# Designing a minibinder for a sigma-70 family sigma factor

The target is a sigma-70 family RNA polymerase sigma factor from Micrococcales, and the sequence used here may cover only one domain. The site of interest is mostly helical, with residues from both the early and late parts of the chain.

Target sequence: MAPRLPEPHQRAGAVTPAPLETSTTTNTDAAFEDSARALAPALLGYFVRRVDPVEDAADCVSETLLVLWRQRDRLPASADEQRAWSFGVAKGVLANYRRGKVRRGALSEKLRAGLMREPSPGQQGDYEVLTSLAGLRQKDRELVMLIVWDGFGVTEAGALLGLSATAARTRYSRARKHLRASMEKQVG

Starting minibinder, 63 residues: MTLKEAAHILLEYWFFKNSDDPEMRKLAETGEIDDPEEISEAIKILEKEGINDASDIFLYLIS

Modelled complex:
């Protein structure tokens, strides 16, 4: 029980302007809870599109939020920075998840399975989107998904993938051309 | 809500709602991904613009 925090000699020395401020600097646990609540749906969407089976997505979200909680004293000020920071953590969680699983192919298999099924009339547009995405290289597909579904700007999405701003713009421009051509070819 | 925001919301909703995976469809139905009121508003905004198809939404967003 003894969190004898006021024991300065434990702290070497000095005296301490002791860190009562742990509660003031981190006492915005309510602020973290608000941020986590705002981020959780976005994180869930990110993982559901990328893990197999889908029920593992909730565990990945929880793991991501736990990492963010441990780093909450470094919470960025703006919502955009918080989102990018959280997706950086999520990418690491996903990488660990994939190392514990059979080699990747889960997203490709989901896209391929959707393509094997004949679309109903209300699903024709979804089929065209999935078919076009399946035609992209994995990194280009991920870049597009971060921008279109996860709401990042091109350079932010590129940074999450280790691309320079110039490389991200070039790849996205080419990916857009291929997607447009692929989707127009399917109309028919 | 802007047209671009509506397009994002509805494309994400249809990605889950029209999936072959029942767990993804359930996520769309429970509102865990998107707010049902926002989805309703997004549909109305896109219908006004004549955008009724996931393909058209996607092409708009990548334009």

Nothing here is measured in a lab: the structures are predicted, and every effect is judged by computation. Each trial modifies the best design so far, beginning with a starting design that cannot be placed reliably on the target.

## Trial 1: I62Y

I62Y, in binder helix 4, is predicted to impair binding. A branched aliphatic side chain gives way to a larger aromatic one, but neither version has a dependable position on the target, so contacts cannot explain the loss. Ile62 stays.

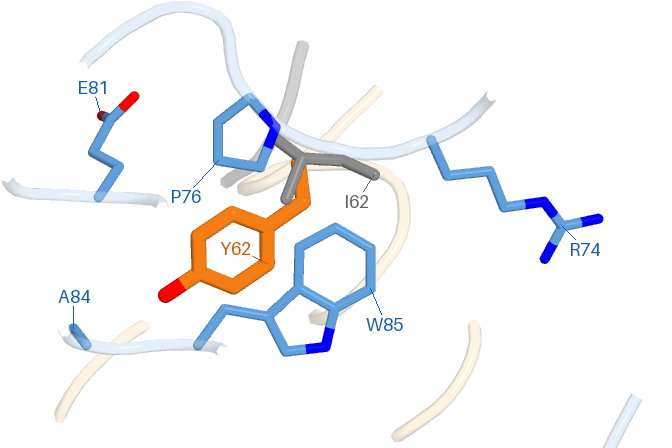
I62Y near target Arg74, Glu81 and Trp85 (blue), with the old side chain in gray, the new one in orange and the old binder laid onto the new pose. The close-ups each come from a single predicted structure, whose polar contacts are dashed; the discussion ignores those that don't recur across predictions.

## Trial 2: F15Y

With F15Y, in binder helix 1, computed binding is about the same. The change adds a hydroxyl to the ring, and the binder's placement is uncertain with or without it. The starting design remains the best so far.

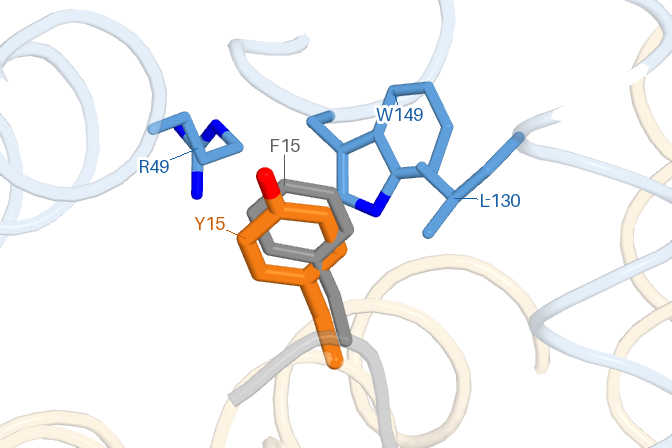
F15Y with target Arg49, Leu130 and Trp149.

## Trial 3: W14F

W14F, also in helix 1, is predicted to improve binding. The binder now takes up a credible position, although its Phe14 only grazes target Asp126. So light a contact hardly explains the gain; perhaps the bulkier tryptophan gets in the way of this arrangement. W14F is carried forward.

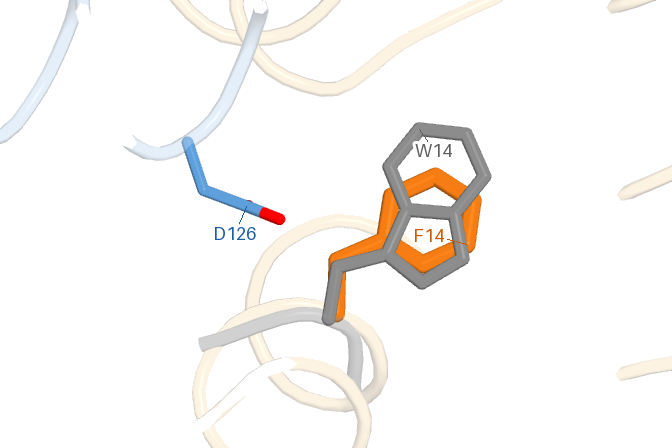
W14F beside target Asp126.

## Trial 4: L11K + E23Q

Pairing L11K in helix 1 with E23Q in helix 2 sends computed binding far down. Beforehand, binder Leu11 rests against target Trp149, and binder Glu23 lies near the similarly charged target Glu55. Afterwards the binder has no reliable placement. Glutamine should ease that repulsion, which makes the new charge beside Trp149 the likelier problem, but the trial does not separate the two. Neither is kept.

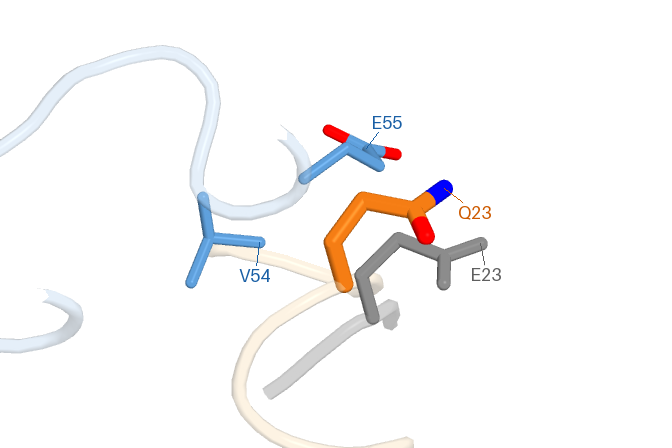
E23Q with target Val54 and Glu55.

## Trial 5: L11A

Computed binding goes down with L11A alone. Binder Leu11 offers a nonpolar surface to target Trp149, and trimming it to a methyl group leaves the complex poorly defined. In this version of the binder, the leucine may help hold helix 1 in place. The change is set aside.

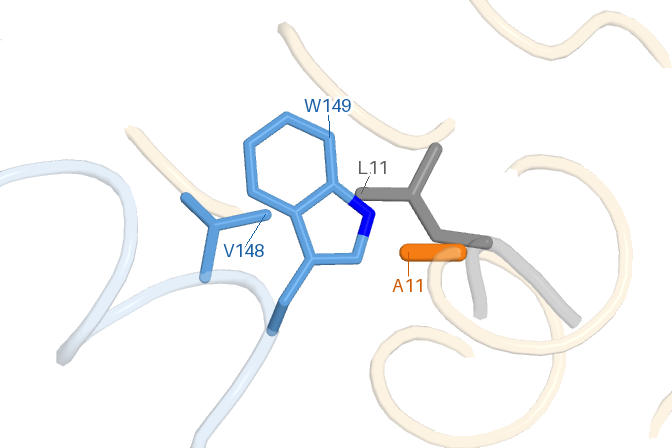
L11A with target Val148 and Trp149.

## Trial 6: E12N

E12N, in helix 1, makes computed binding go up. Binder Glu12 forms a salt bridge with target Arg49, whereas Asn12 hydrogen-bonds to that arginine and also lies against target Trp149. A shorter, neutral amide seems to suit a spot bordered by both a charge and an aromatic ring. E12N joins the best design so far.

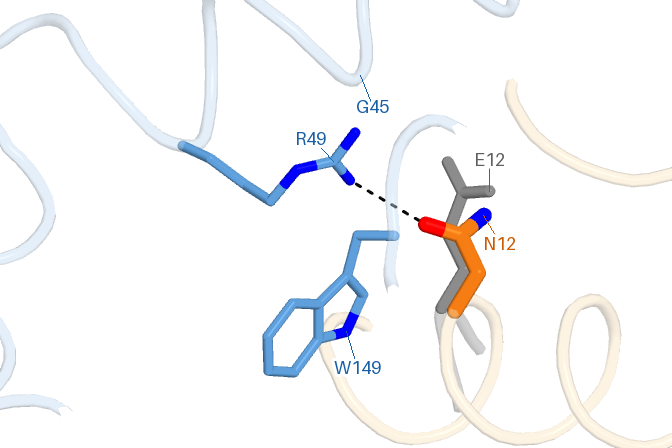
E12N with target Gly45, Arg49 and Trp149.

## Trial 7: F15Y

Tried on the updated binder, F15Y leaves computed binding essentially level. Both rings contact target Arg49 and Trp149, while Tyr15 trades a contact with target Leu107 for one with Lys110. The hydroxyl appears to offer little net advantage, and binder Phe15 stays for now.

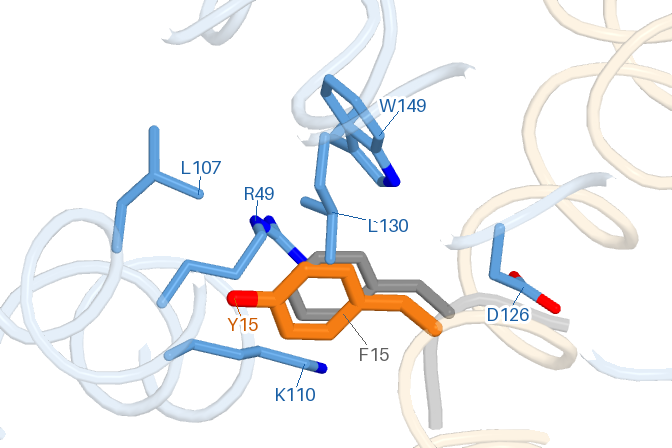
F15Y among target Arg49, Leu107, Lys110 and Trp149.

## Trial 8: N12Y

N12Y is predicted to impair binding severely. Binder Asn12 engages target Arg49 and Trp149, but with tyrosine there the binder can no longer be placed with confidence. The large ring probably does not fit where the compact amide does. Asn12 is retained.

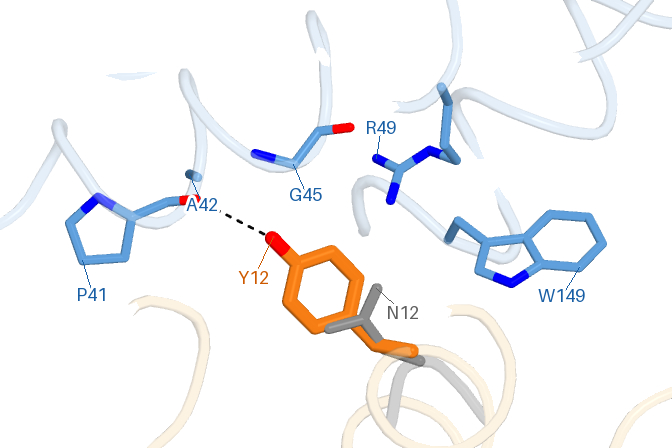
N12Y with target Pro41, Gly45, Arg49 and Trp149.

## Trial 9: H8N + I33V

With H8N in helix 1 and I33V in a binder loop, computed binding goes up. Binder His8 touches target Val148 and hydrogen-bonds to its backbone; Asn8 gives up the packing but bonds to the backbones of both Val148 and Trp149. Binder Val33 keeps the isoleucine's contact with target Leu44 and adds Gly45. Binder Asn12 also gains a hydrogen bond to the target Trp149 backbone.

The smaller side chains may let the proteins sit closer, though neither change can be credited alone. Both are carried forward.

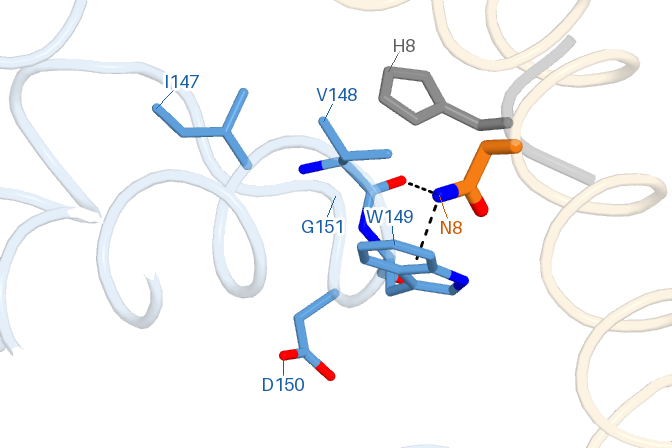
H8N beside the target stretch from Ile147 to Gly151.

## Trial 10: L11A + F15Y + S55K

The combination L11A + F15Y + S55K is predicted to improve binding. In binder helix 1, Ala11 replaces the leucine's packing against target Trp149 with a hydrogen bond from its own backbone. Tyr15 keeps the ring contact with target Arg49 and adds Trp149. In binder helix 4, Ser55 touches target Gly125 and hydrogen-bonds to Glu128. The longer, positive Lys55 forms a salt bridge with Glu128, lies along it and target Met183, and hydrogen-bonds to the Met183 backbone. Binder Ala54 loses contact with Gly125.

Lys55 is a plausible source of the gain, given the earlier results for L11A and F15Y, but those come from different backgrounds and S55K is never tried alone. All three changes are kept.

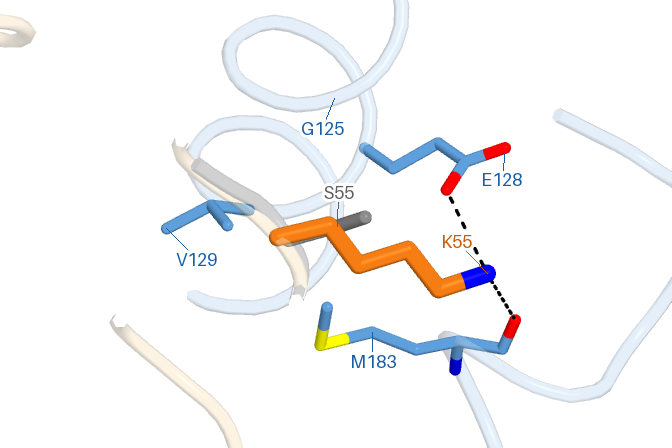
S55K with target Gly125, Glu128, Val129 and Met183.

## Trial 11: E23I + L27I + A54S

E23I + L27I + A54S brings computed binding down. In binder helix 2, Ile23 keeps contact with target Val54 and meets Glu55 without charge repulsion, but Ile27 only brushes target Val148's counterpart on that side of the site, Val48, where Leu27 packs. In binder helix 4, Ser54 adds a hydrogen bond to an existing contact with target Asp126. The looser packing, or the lower helix preference of isoleucine and serine, may outweigh the apparent gains. None is kept.

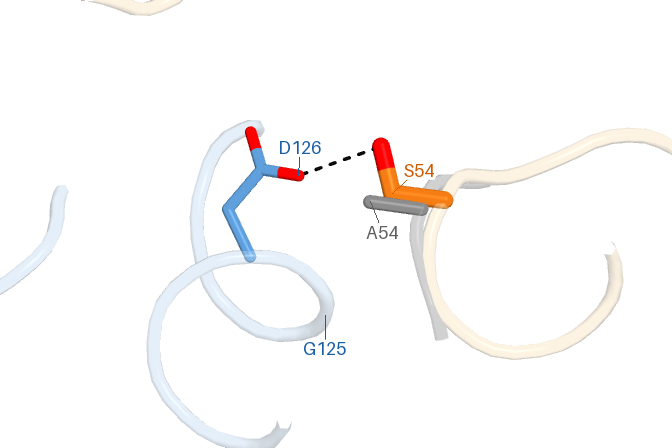
A54S with target Gly125 and Asp126.

## Trial 12: A11S + N12S

After A11S + N12S, computed binding goes down sharply. Binder Ser11 still hydrogen-bonds to target Trp149, but Ser12 scarcely reaches Arg49 or Trp149 and loses the asparagine's hydrogen bonds. Binder Asn8 loses its bond to the Trp149 backbone, and binder Phe58 leaves target Val144. New contacts from binder Met24 to target Lys110 and from the binder Ser63 backbone to target Arg176 do not compensate. Serine is probably too short for position 12, although A11S may contribute. Both are discarded.

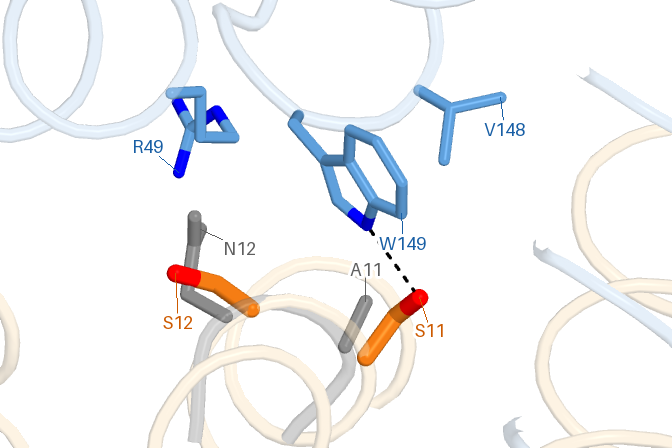
A11S + N12S with target Arg49, Val148 and Trp149.

## Trial 13: N12L + E23D

N12L + E23D is predicted to impair binding greatly, and the binder's position becomes uncertain. Leucine is close to asparagine in size, but its side chain cannot hydrogen-bond to target Arg49 or the Trp149 backbone. Binder Asp23 shortens a side chain that touches target Val54, while keeping its negative charge. The other trials at position 12 point toward N12L as the cause, without proving it. The best design so far stands.

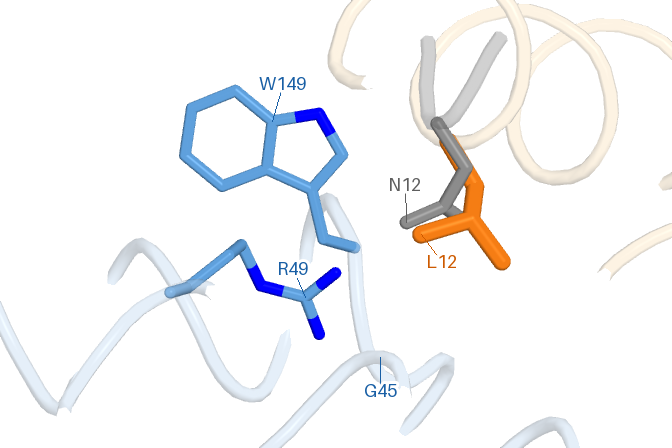
N12L with target Gly45, Arg49 and Trp149.

## Trial 14: A54M

A54M, in helix 4, makes little difference to computed binding. Binder Ala54 touches target Asp126, while Met54 also reaches Val129 and Trp149. The binder Ile62 backbone gains a hydrogen bond to target Arg176. The cost of ordering a flexible side chain may offset the added contacts. Ala54 stays.

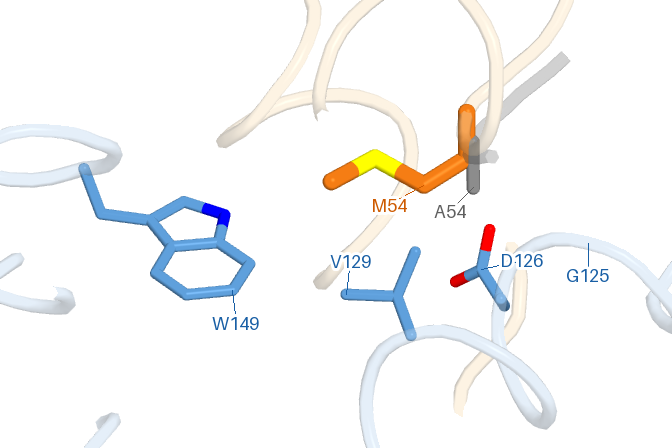
A54M with target Asp126, Val129 and Trp149.

## Trial 15: E32M

Computed binding goes down with E32M, in a binder loop. Glu32 only skims target Pro41 and Leu44, whereas Met32 settles against Leu44. Elsewhere, binder Ile62 exchanges its packing against target Arg176 for a backbone hydrogen bond. These contacts do not clearly explain the loss, and Glu32 is retained.

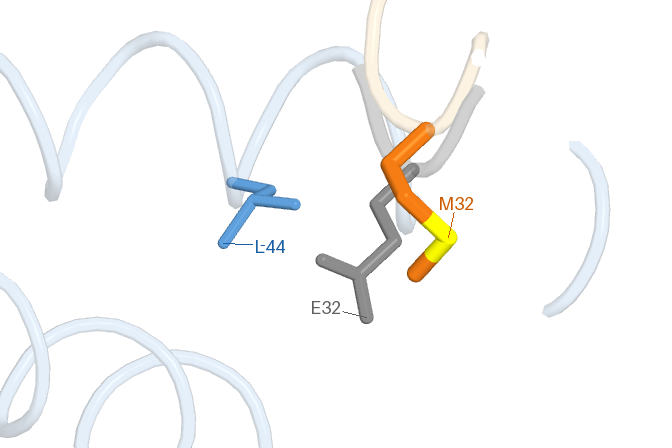
E32M beside target Leu44.

## Trial 16: M24K

M24K, in helix 2, is predicted to impair binding by a wide margin. Lysine contacts the same target residues as methionine, Val48 and Val54, but probably pays to bury its charge against them. Helix 1 is also disturbed: binder Asn8 and Asn12 lose their bonds to the target Trp149 backbone, and Asn12 no longer packs there. New hydrogen bonds, from Asn8 to the target Ile147 backbone and from the binder's C-terminal backbone to target Tyr172 and Arg176, do not make up the difference. Met24 stays.

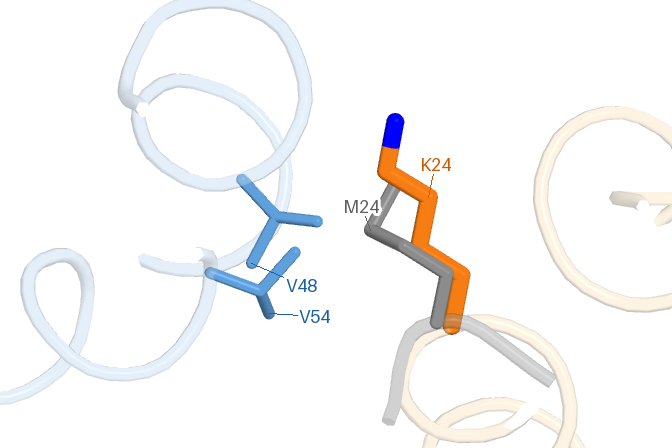
M24K with target Val48 and Val54.

## Trial 17: Y15H + L27I + K55M

With Y15H + L27I + K55M, computed binding goes down steeply. Binder His15 keeps contact with target Arg49 but loses Trp149, while binder Ile27 still meets target Val48. Binder Met55 lies against target Glu128, Met183 and now Val187, but lacks the lysine's salt bridge and hydrogen bond. The losses at positions 15 and 55 are plausible causes, though the changes cannot be separated. None is adopted.

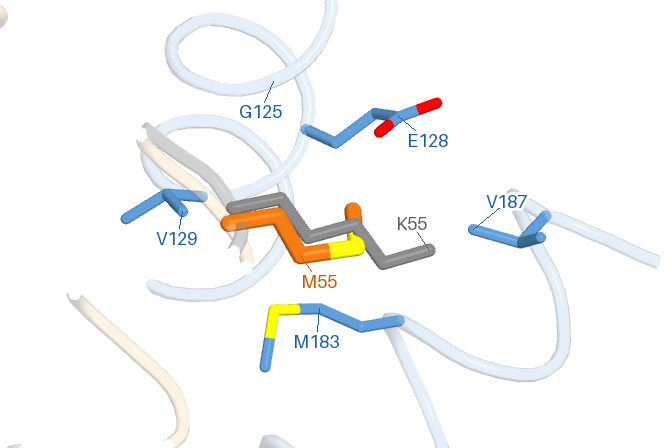
K55M with target Glu128, Met183 and Val187.

## The final design

The overall best is the design from trial 10, carrying H8N + L11A + E12N + W14F + F15Y + I33V + S55K. Its computed binding is far better than that of the starting design, and its interface is predicted with confidence.

Final sequence: MTLKEAANILANYFYFKNSDDPEMRKLAETGEVDDPEEISEAIKILEKEGINDAKDIFLYLIS

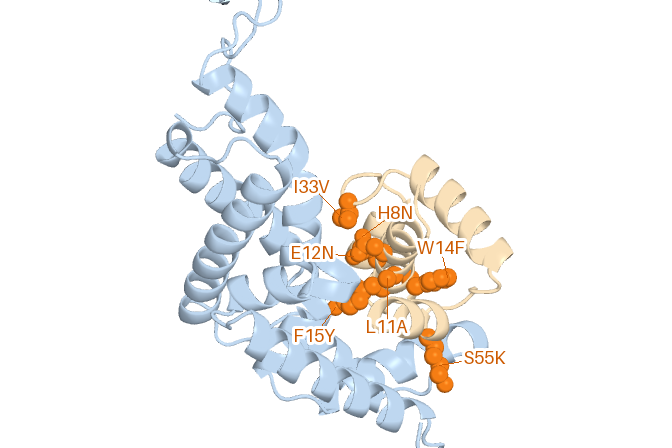
The final complex, with the target in pale blue, the binder in pale orange and side chains that differ from the start as orange spheres.

## What this target wants from a binder

The predictions favor a helix 1 fitted closely around target Trp149 and Arg49. Binder position 12 is the clearest case: asparagine hydrogen-bonds to both and does better than glutamate and far better than tyrosine, while pairs of changes that include serine or leucine there fare badly. Binder Asn8 and the Ala11 backbone extend this network, though alanine succeeds only in a combination. Position 15 accepts phenylalanine or tyrosine, and position 14 favors phenylalanine over tryptophan.

The target's Leu44, Val48 and Val54 patch favors nonpolar partners, supplied by binder Phe16, Met24, Leu27 and Val33. A lysine at position 24 is to be avoided.

On binder helix 4, the favored design has a long, positive side chain at position 55, reaching target Glu128 and Met183. Binder Phe58 sits among nonpolar target residues including Val129, Val144, Trp149 and Leu179, with binder Leu59, Leu61 and Ile62 packing nearby. Elsewhere, binder Asn18 meets target Gln123 and Asp126, and binder Asp20 pairs with target Arg117. The roles of Phe58, Leu59, Leu61, Asn18 and Asp20 rest on the modelled structure alone, since no trial varies them.

Extra contact is not enough by itself, as the methionines at binder positions 32 and 54 show. The predictions favor matching chemistry: compact amides toward the target's exposed backbone, nonpolar side chains on its valines, and opposite charges within reach of each other.